Editing a nanobody against a Fido domain-containing protein

A tryptophan set in a helix was the most distinctive residue of the site on this target, a Fido domain-containing protein from Lactobacillaceae. All structures and outcomes described here were computed, and none was tested in the laboratory.

Target sequence: MSGDRKNDLVYPTEADLVAINQWILQAAGETGGGVQYPPGLDLVVTQPQMTLFGEEMYPTVWLKAAYILQKITKKHVFTDGNKRTALAAAAAFLHVNGFDLVQDEEEGIRFVLYVTTEKDSEEVMLTTAEWLKAHSQSITK

Starting nanobody sequence: QLQLVESGGGLVQAGGSMRLSCAASRNLHILFYGWHRQAPGKQRELVAKILLGMTDEADSVKGRFTISRDNTKNTVYLQMNSLKVEDTAVYYCAAQLFGFPQLYWGQGTQVTVSS

Predicted starting complex, target first:
């Protein structure tokens, strides 16, 4: 599939995010899980694609991925596995939109820990977007 | 329409190695890949799964089988080492698309491990 993909991005549904969380817990041999904060899950699904006054609130793929990562972990969206899910969800969003996050798992988890411990702010979101961009490559077809 | 094509199966002696491949025809939206197997008289069981670069192998094969993927080739692999007769089965590739909980399946490839 070729073609010029301008702003037709593929966004996660709530079901996608729940599936990622369940995958992560199952792979770790953990039980439980589930959505702890439904309003947070709704924000993660809706806000990356939101426009106000004709302008996108998060106008780059990197800011959108950063929003997903930051808010899953900062808002404690899931009962368990939020840091791992935040990273995996951002990586999945990037992947389906043409970019592979290329970093070792330890480095990624350390970065998500930084995001988790810092303030829930746009400044940290911008730092996150820059990190994601710096560690990603376009998927060549 | 997503199509999955397995290859690499065949006959191998116990203790040997084999690598299965699964090529996806299109995969911009593929979230998960998995390898499943079905031995004669048994139900199909998950052997390994991969989410992006994160892997998990079933306990019965952990340490012997490794799943991996190459996103530039739309291909997922199963490296099988230290094969045992009980690994004899038809091996199926599966994929799940972003936003669609339904699994897509390949046709399967036979792996036969002789003693």

Residues were numbered sequentially along each chain, not by an antibody scheme. In the starting model, that tryptophan, target Trp23, met binder Phe32 of CDR1 and Lys49, Leu51 and Met54 of CDR2. CDR2 also reached the target helix bearing Ala92 and His95, while CDR3 lay against the target loop from Val10 to Pro12. Each trial was built on the best design so far, the current lead, and compared with it. Only edits that improved on it were carried forward.

Trial 1. L51V shortened a CDR2 leucine that rested on target Trp23. Carrying L51V, the binder was predicted to attach far less firmly, and the edit was dropped. The variant could not be placed reliably on the target. Valine may have lacked the reach or shape to fit beside the indole ring.

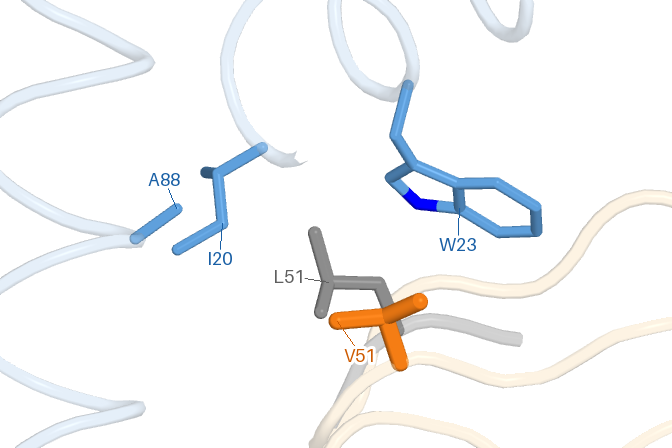
L51V near target Ile20, Trp23 and Ala88, with the old side chain in gray, the new one in orange and target residues in blue. Each close-up shows one of several predicted models, with close polar atoms joined by dashes; some don't hold up in repeat predictions, and the text doesn't count them.

Trial 2. L52V shortened the next CDR2 leucine, which touched target Ala91, Ala92 and His95. This variant behaved in the model as a greatly improved binder and became the current lead. Val52 kept the Ala92 contact. Binder Leu51 gained target Ile20 and binder Phe98 gained Ala92, although binder Phe32 lost Ala19. A smaller side chain probably let the neighbouring residues settle closer to the helices.

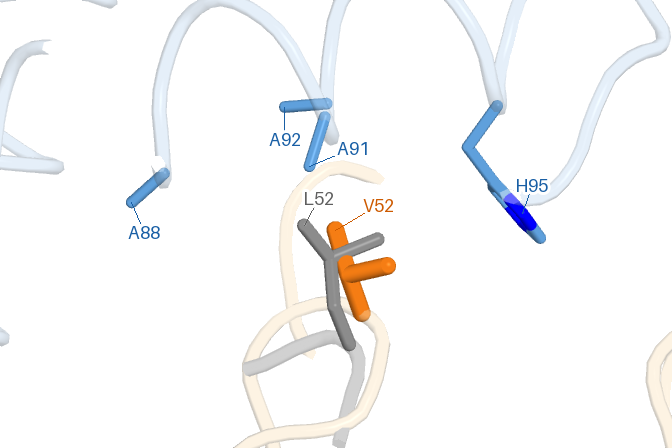
L52V beside target Ala88, Ala91, Ala92 and His95.

Trial 3. T55L replaced a CDR2 threonine that only grazed target Trp23. The edit seemed not to matter for predicted binding and was not kept. Leu55 found no lasting partner, and the binder shifted. Its Leu31 and Phe32 gained contacts while its Lys49, Val52 and Met54 lost some, so gains in CDR1 may have offset losses in CDR2.

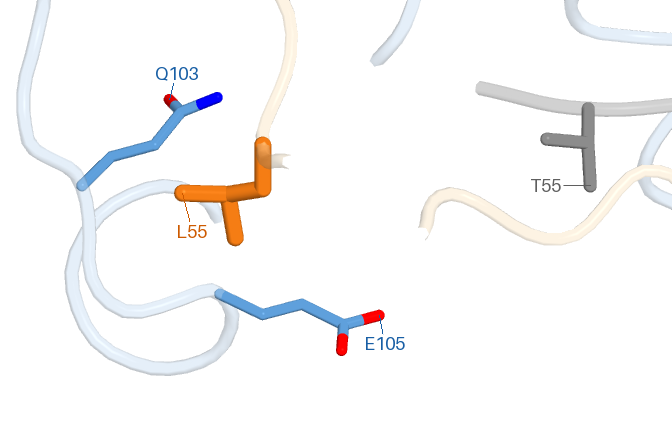
T55L near target Gln103 and Glu105, with the old binder laid onto the new pose.

Trial 4. L51W+D56G changed two CDR2 residues: Leu51, which lay against target Ile20 and Trp23, and Asp56, which touched target Ala27. With the binder so modified, its computed affinity fell steeply. No dependable complex emerged. Tryptophan may have crowded the helix, or glycine may have loosened the loop, but the two effects could not be separated.

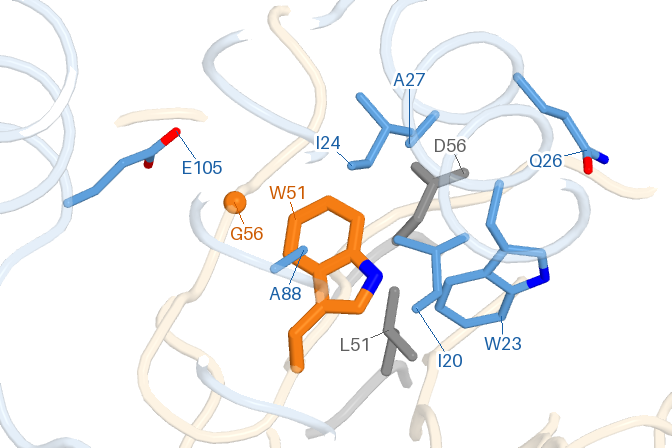
L51W+D56G with target residues including Ile20, Trp23 and Ala27.

Trial 5. M54R put a charge in place of the CDR2 methionine nestled among target Trp23, Ile24 and Ala88. After M54R, the binder showed a large predicted loss in affinity relative to the current lead. Arg54 still touched Trp23 and Ile24 and formed a salt bridge with target Glu105, but it left Ala88. The ion pair probably did not repay the cost of bringing a charge into a nonpolar patch.

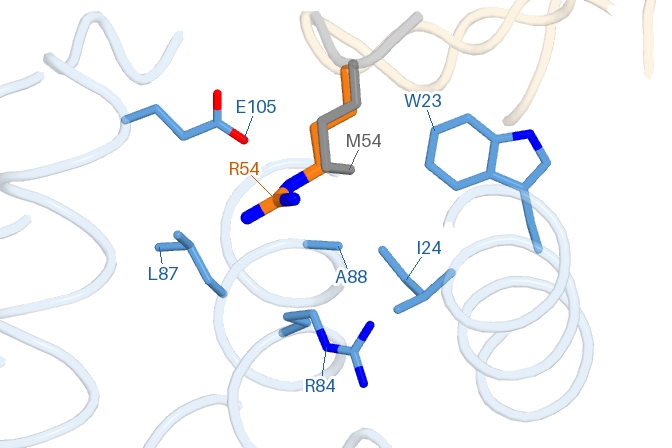
M54R among target Trp23, Ile24, Ala88 and Glu105.

Trial 6. I30R altered a CDR1 isoleucine that merely brushed target Val96. The change badly hurt modelled binding. Arg30 touched Val96 just as lightly, so the contacts did not explain the result. The isoleucine may have supported the shape of its own loop.

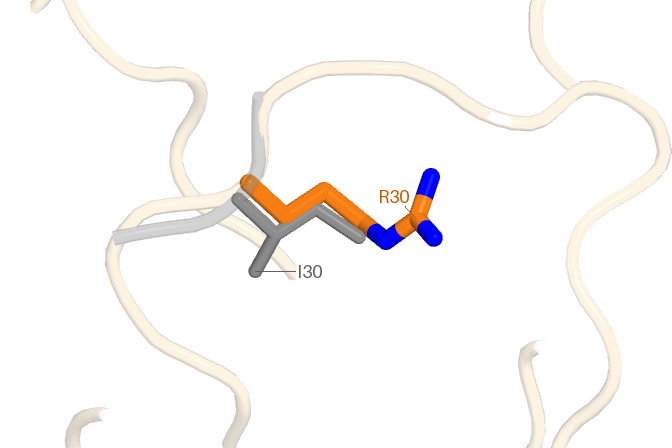
I30R, with no target residue close enough to be drawn.

Trial 7. F98K+G99D introduced two charges into CDR3. Phe98 had covered target Val10, Pro12, Asp16, Ala92 and Val96, and the Gly99 backbone had hydrogen-bonded to Asp16. Carrying both edits, the binder was expected to hold on far less firmly. Its position on the target became uncertain. Lysine in a mostly hydrophobic hollow and aspartate beside another acid were both plausible causes.

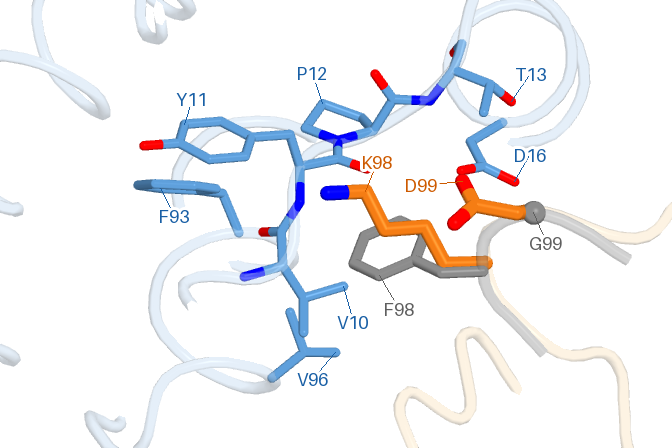
F98K+G99D laid onto the earlier design's pose, near target Val10, Pro12, Asp16 and Val96.

Trial 8. V52L+F98L restored leucine where binder Val52 touched target Ala92, and replaced the CDR3 ring lying between target Val10 and Val96. The variant behaved in the model as a severely compromised binder. Leu52 regained target Ala91 and His95, while Leu98 picked up Tyr11 and lost Ala92. Undoing L52V might alone have explained the decline, which left the effect of F98L unresolved.

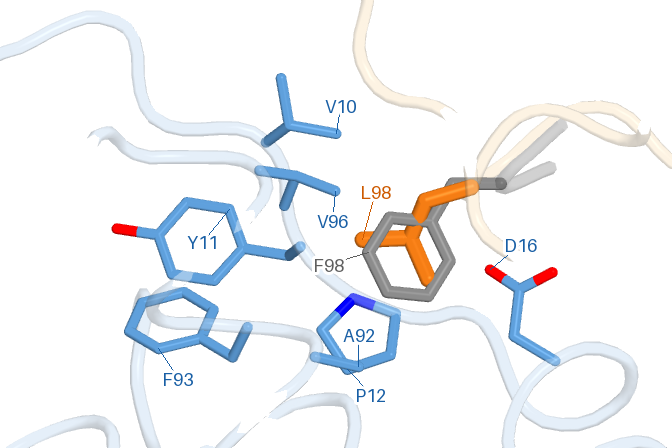
F98L among target Val10, Tyr11, Pro12, Ala92 and Val96.

Trial 9. L51I exchanged the CDR2 leucine on target Ile20 and Trp23 for its isomer. The edit appeared to hurt predicted binding greatly. Ile51 touched the same residues, so the contacts offered no explanation. Isoleucine, like valine, branches next to the backbone, and together with the tryptophan variant this suggested a space fitted closely to the shape of leucine.

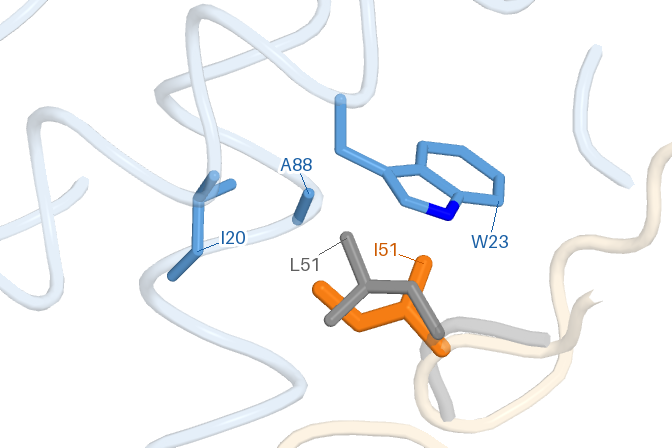
L51I beside target Ile20, Trp23 and Ala88.

Trial 10. G99A added a methyl group to the CDR3 glycine whose backbone bonded to target Asp16. Through this edit, computed affinity fell sharply. The hydrogen bond survived, leaving no visible cause among the contacts. The loop may have needed a backbone conformation, or a tight clearance, that favored glycine over both alanine and aspartate.

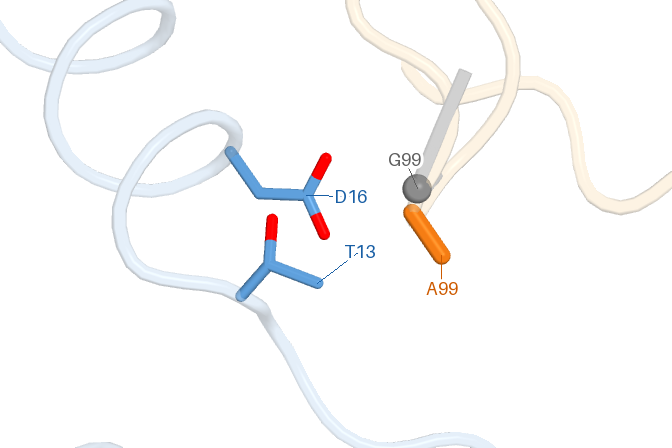
G99A next to target Thr13 and Asp16.

Trial 11. L31Y placed an aromatic ring where a CDR1 leucine leaned on target Ile20. After L31Y, the binder showed a heavy loss in modelled affinity against the current lead. No trustworthy binding arrangement was found. Tyrosine was probably too long and rigid for the space next to the helix.

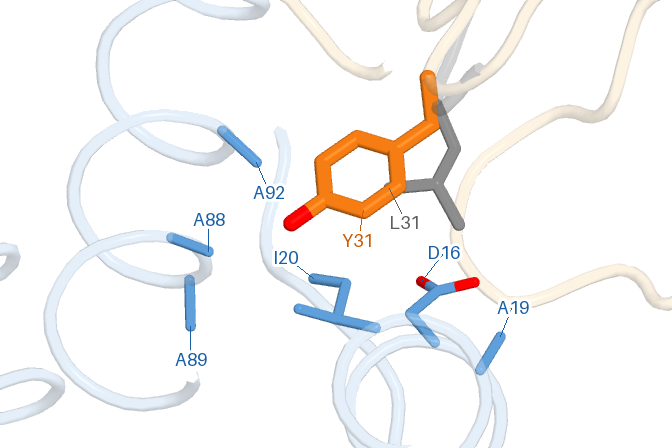
L31Y laid onto the earlier design's pose, near target Asp16, Ile20 and Ala92.

Trial 12. H29L replaced the CDR1 histidine that spanned target Val10 and Val96. The change hurt predicted binding. Leu29 kept Val10 but no longer reached Val96. Although leucine suited these valines chemically, shape seemed to count for more here than added hydrophobicity.

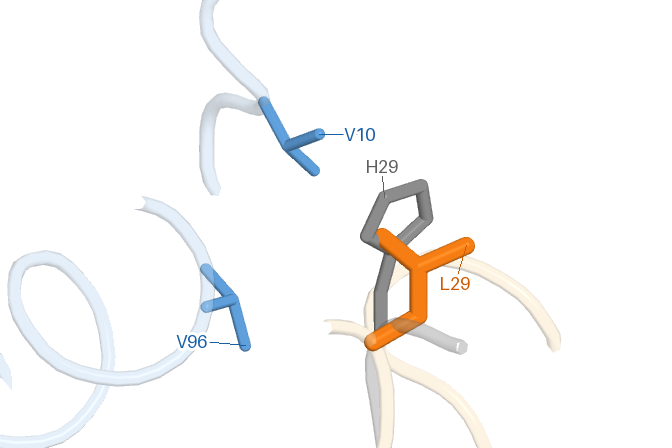
H29L beside target Val10 and Val96.

Trial 13. F32V removed the CDR1 ring that lay against target Trp23. Carrying F32V, the binder was predicted to attach much more weakly. The model could not settle on a placement for it. A short valine presumably could not replace the broad contact between two aromatic rings.

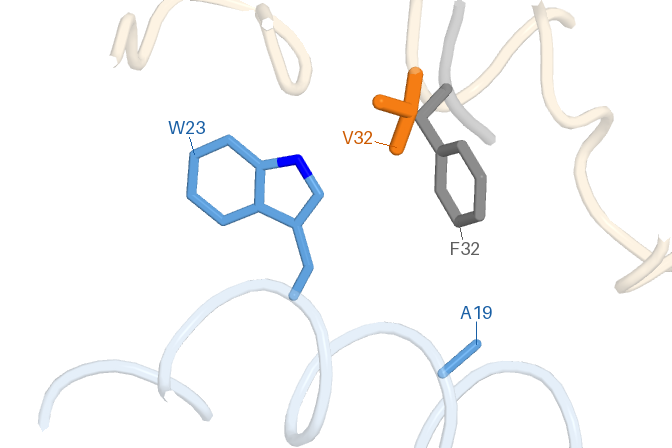
F32V near target Ala19 and Trp23.

Trial 14. H29P+D56Y changed CDR1 His29, which touched target Val10 and Val96, and CDR2 Asp56, which touched target Ala27. The variant behaved as a poorer binder in the prediction. Pro29 held only Val96, and Tyr56 found no partner beyond Ala27. The lost Val10 contact or the extra bulk at binder position 56 could have been responsible, but neither edit was tested alone.

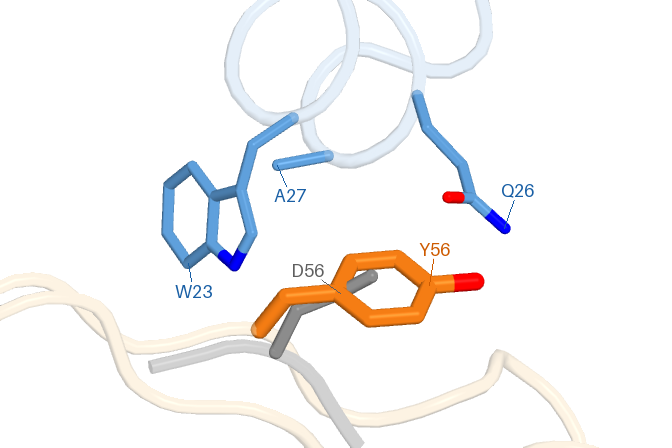
D56Y near target Trp23, Gln26 and Ala27.

Trial 15. V52M lengthened the CDR2 valine that sat on target Ala92. The edit seemed very harmful to computed binding. The variant had no well-defined position on the target. Since leucine had also fared far worse than valine, the helix probably left room for only a compact side chain.

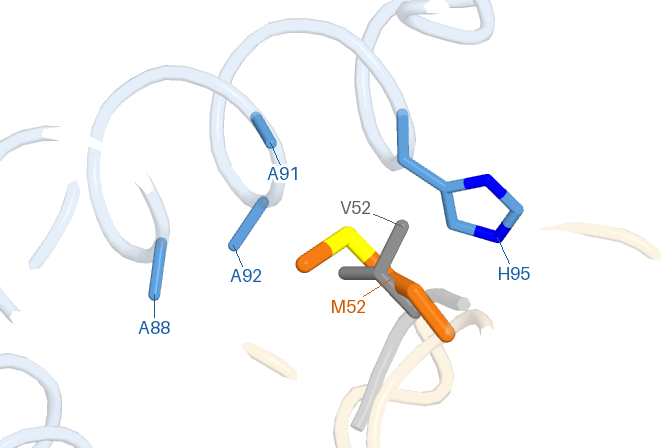
V52M beside target Ala88, Ala91, Ala92 and His95.

Trial 16. F32Y added a hydroxyl to the CDR1 ring on target Trp23. With this modification, expected affinity fell. Tyr32 kept Trp23, and binder Val52 even gained target Ala91, so the contacts did not account for the decline. Retaining a ring cost less than valine had, but the hydroxyl may have been partly buried without a partner.

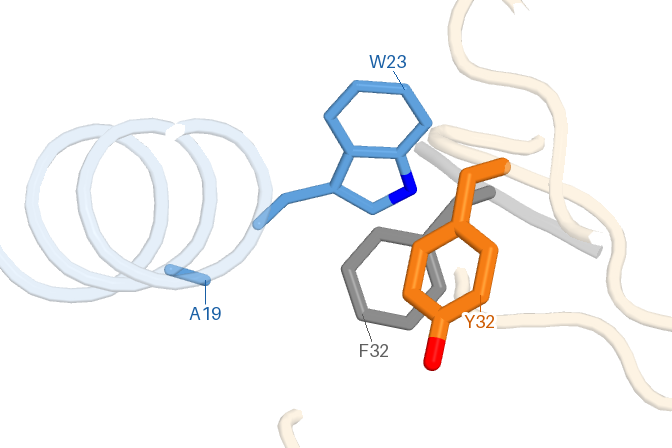
F32Y near target Ala19 and Trp23.

Trial 17. F98M put a flexible chain in place of the CDR3 ring that touched target Val10, Pro12, Asp16, Ala92 and Val96. After F98M, the binder showed a predicted gain in affinity, and L52V+F98M became the current lead. Met98 traded Asp16 for target Tyr11 and kept the rest. Binder Leu31 now touched Asp16, while binder Lys49 lost its hydrogen bond to target Gln26. Methionine probably moulded itself to the hollow better while keeping it nonpolar.

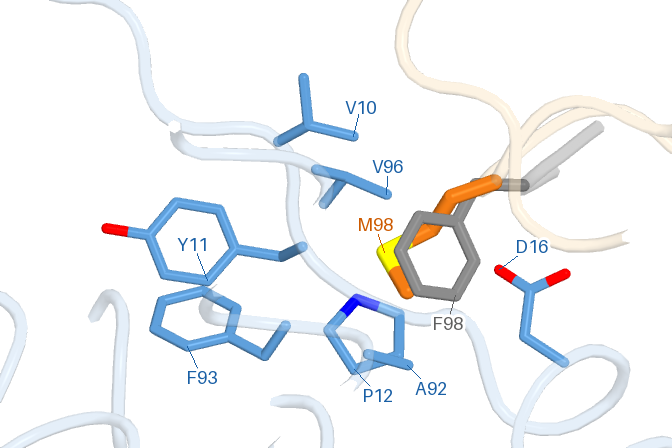
F98M among target Val10, Tyr11, Pro12, Ala92 and Val96.

Trial 18. H29P+Q96R changed CDR1 His29, by then touching only target Val10, and CDR3 Gln96, which scarcely reached target Asp16. The change greatly helped predicted binding, and both edits were kept. Pro29 touched target Val10 and Val96. Arg96 formed a salt bridge with target Asp16, hydrogen-bonded to the Ala15 backbone and lay against Ala19. Binder Lys49 regained its bond to target Gln26, binder Val52 exchanged His95 for Ala91, and binder Asp56 lost a contact with Trp23. The arginine's pairing with an acid offered a plausible explanation, but without a single-edit variant neither edit could take the credit.

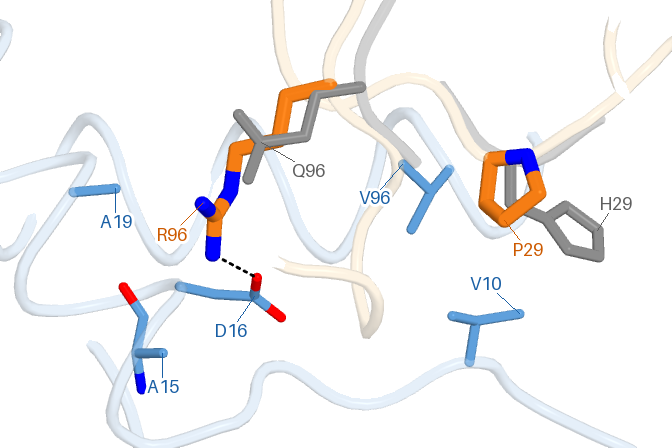
H29P+Q96R with target Val10, Ala15, Asp16, Ala19 and Val96.

The best design overall carried H29P+L52V+Q96R+F98M. It was predicted to bind far better than the starting nanobody, and its interface was modelled with confidence.

Final nanobody sequence: QLQLVESGGGLVQAGGSMRLSCAASRNLPILFYGWHRQAPGKQRELVAKILVGMTDEADSVKGRFTISRDNTKNTVYLQMNSLKVEDTAVYYCAARLMGFPQLYWGQGTQVTVSS

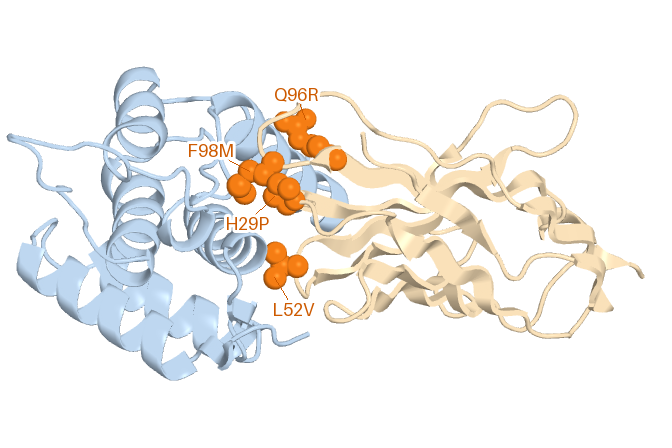
The whole final complex, with the target in pale blue, the binder in pale orange and the side chains that differ from the start as orange spheres.

The predictions favored a closely fitted nonpolar surface around target Ile20 and Trp23. On the binder, that meant leucine at positions 31 and 51, phenylalanine at 32 and methionine at 54. They also favored a compact valine at binder position 52 against target Ala92, a flexible methionine at 98 between the target's loop and helix, and glycine at 99 beside target Asp16. Binder Pro29 and Arg96 were favored as a pair, with proline on the target's valines and arginine on Asp16. Hydrogen bonds from binder Lys49, Arg69 and Asn71 to target Gln26, His95 and Asp100, respectively, completed the modelled interface, though those positions were never varied.

The predictions disfavored arginine at binder positions 30 and 54, tyrosine at 31 and 32, loss of the ring at 32, leucine at 29, branching next to the backbone at 51 and longer side chains at 52. Even L51I and G99A, conservative edits that preserved their contacts, carried large predicted costs.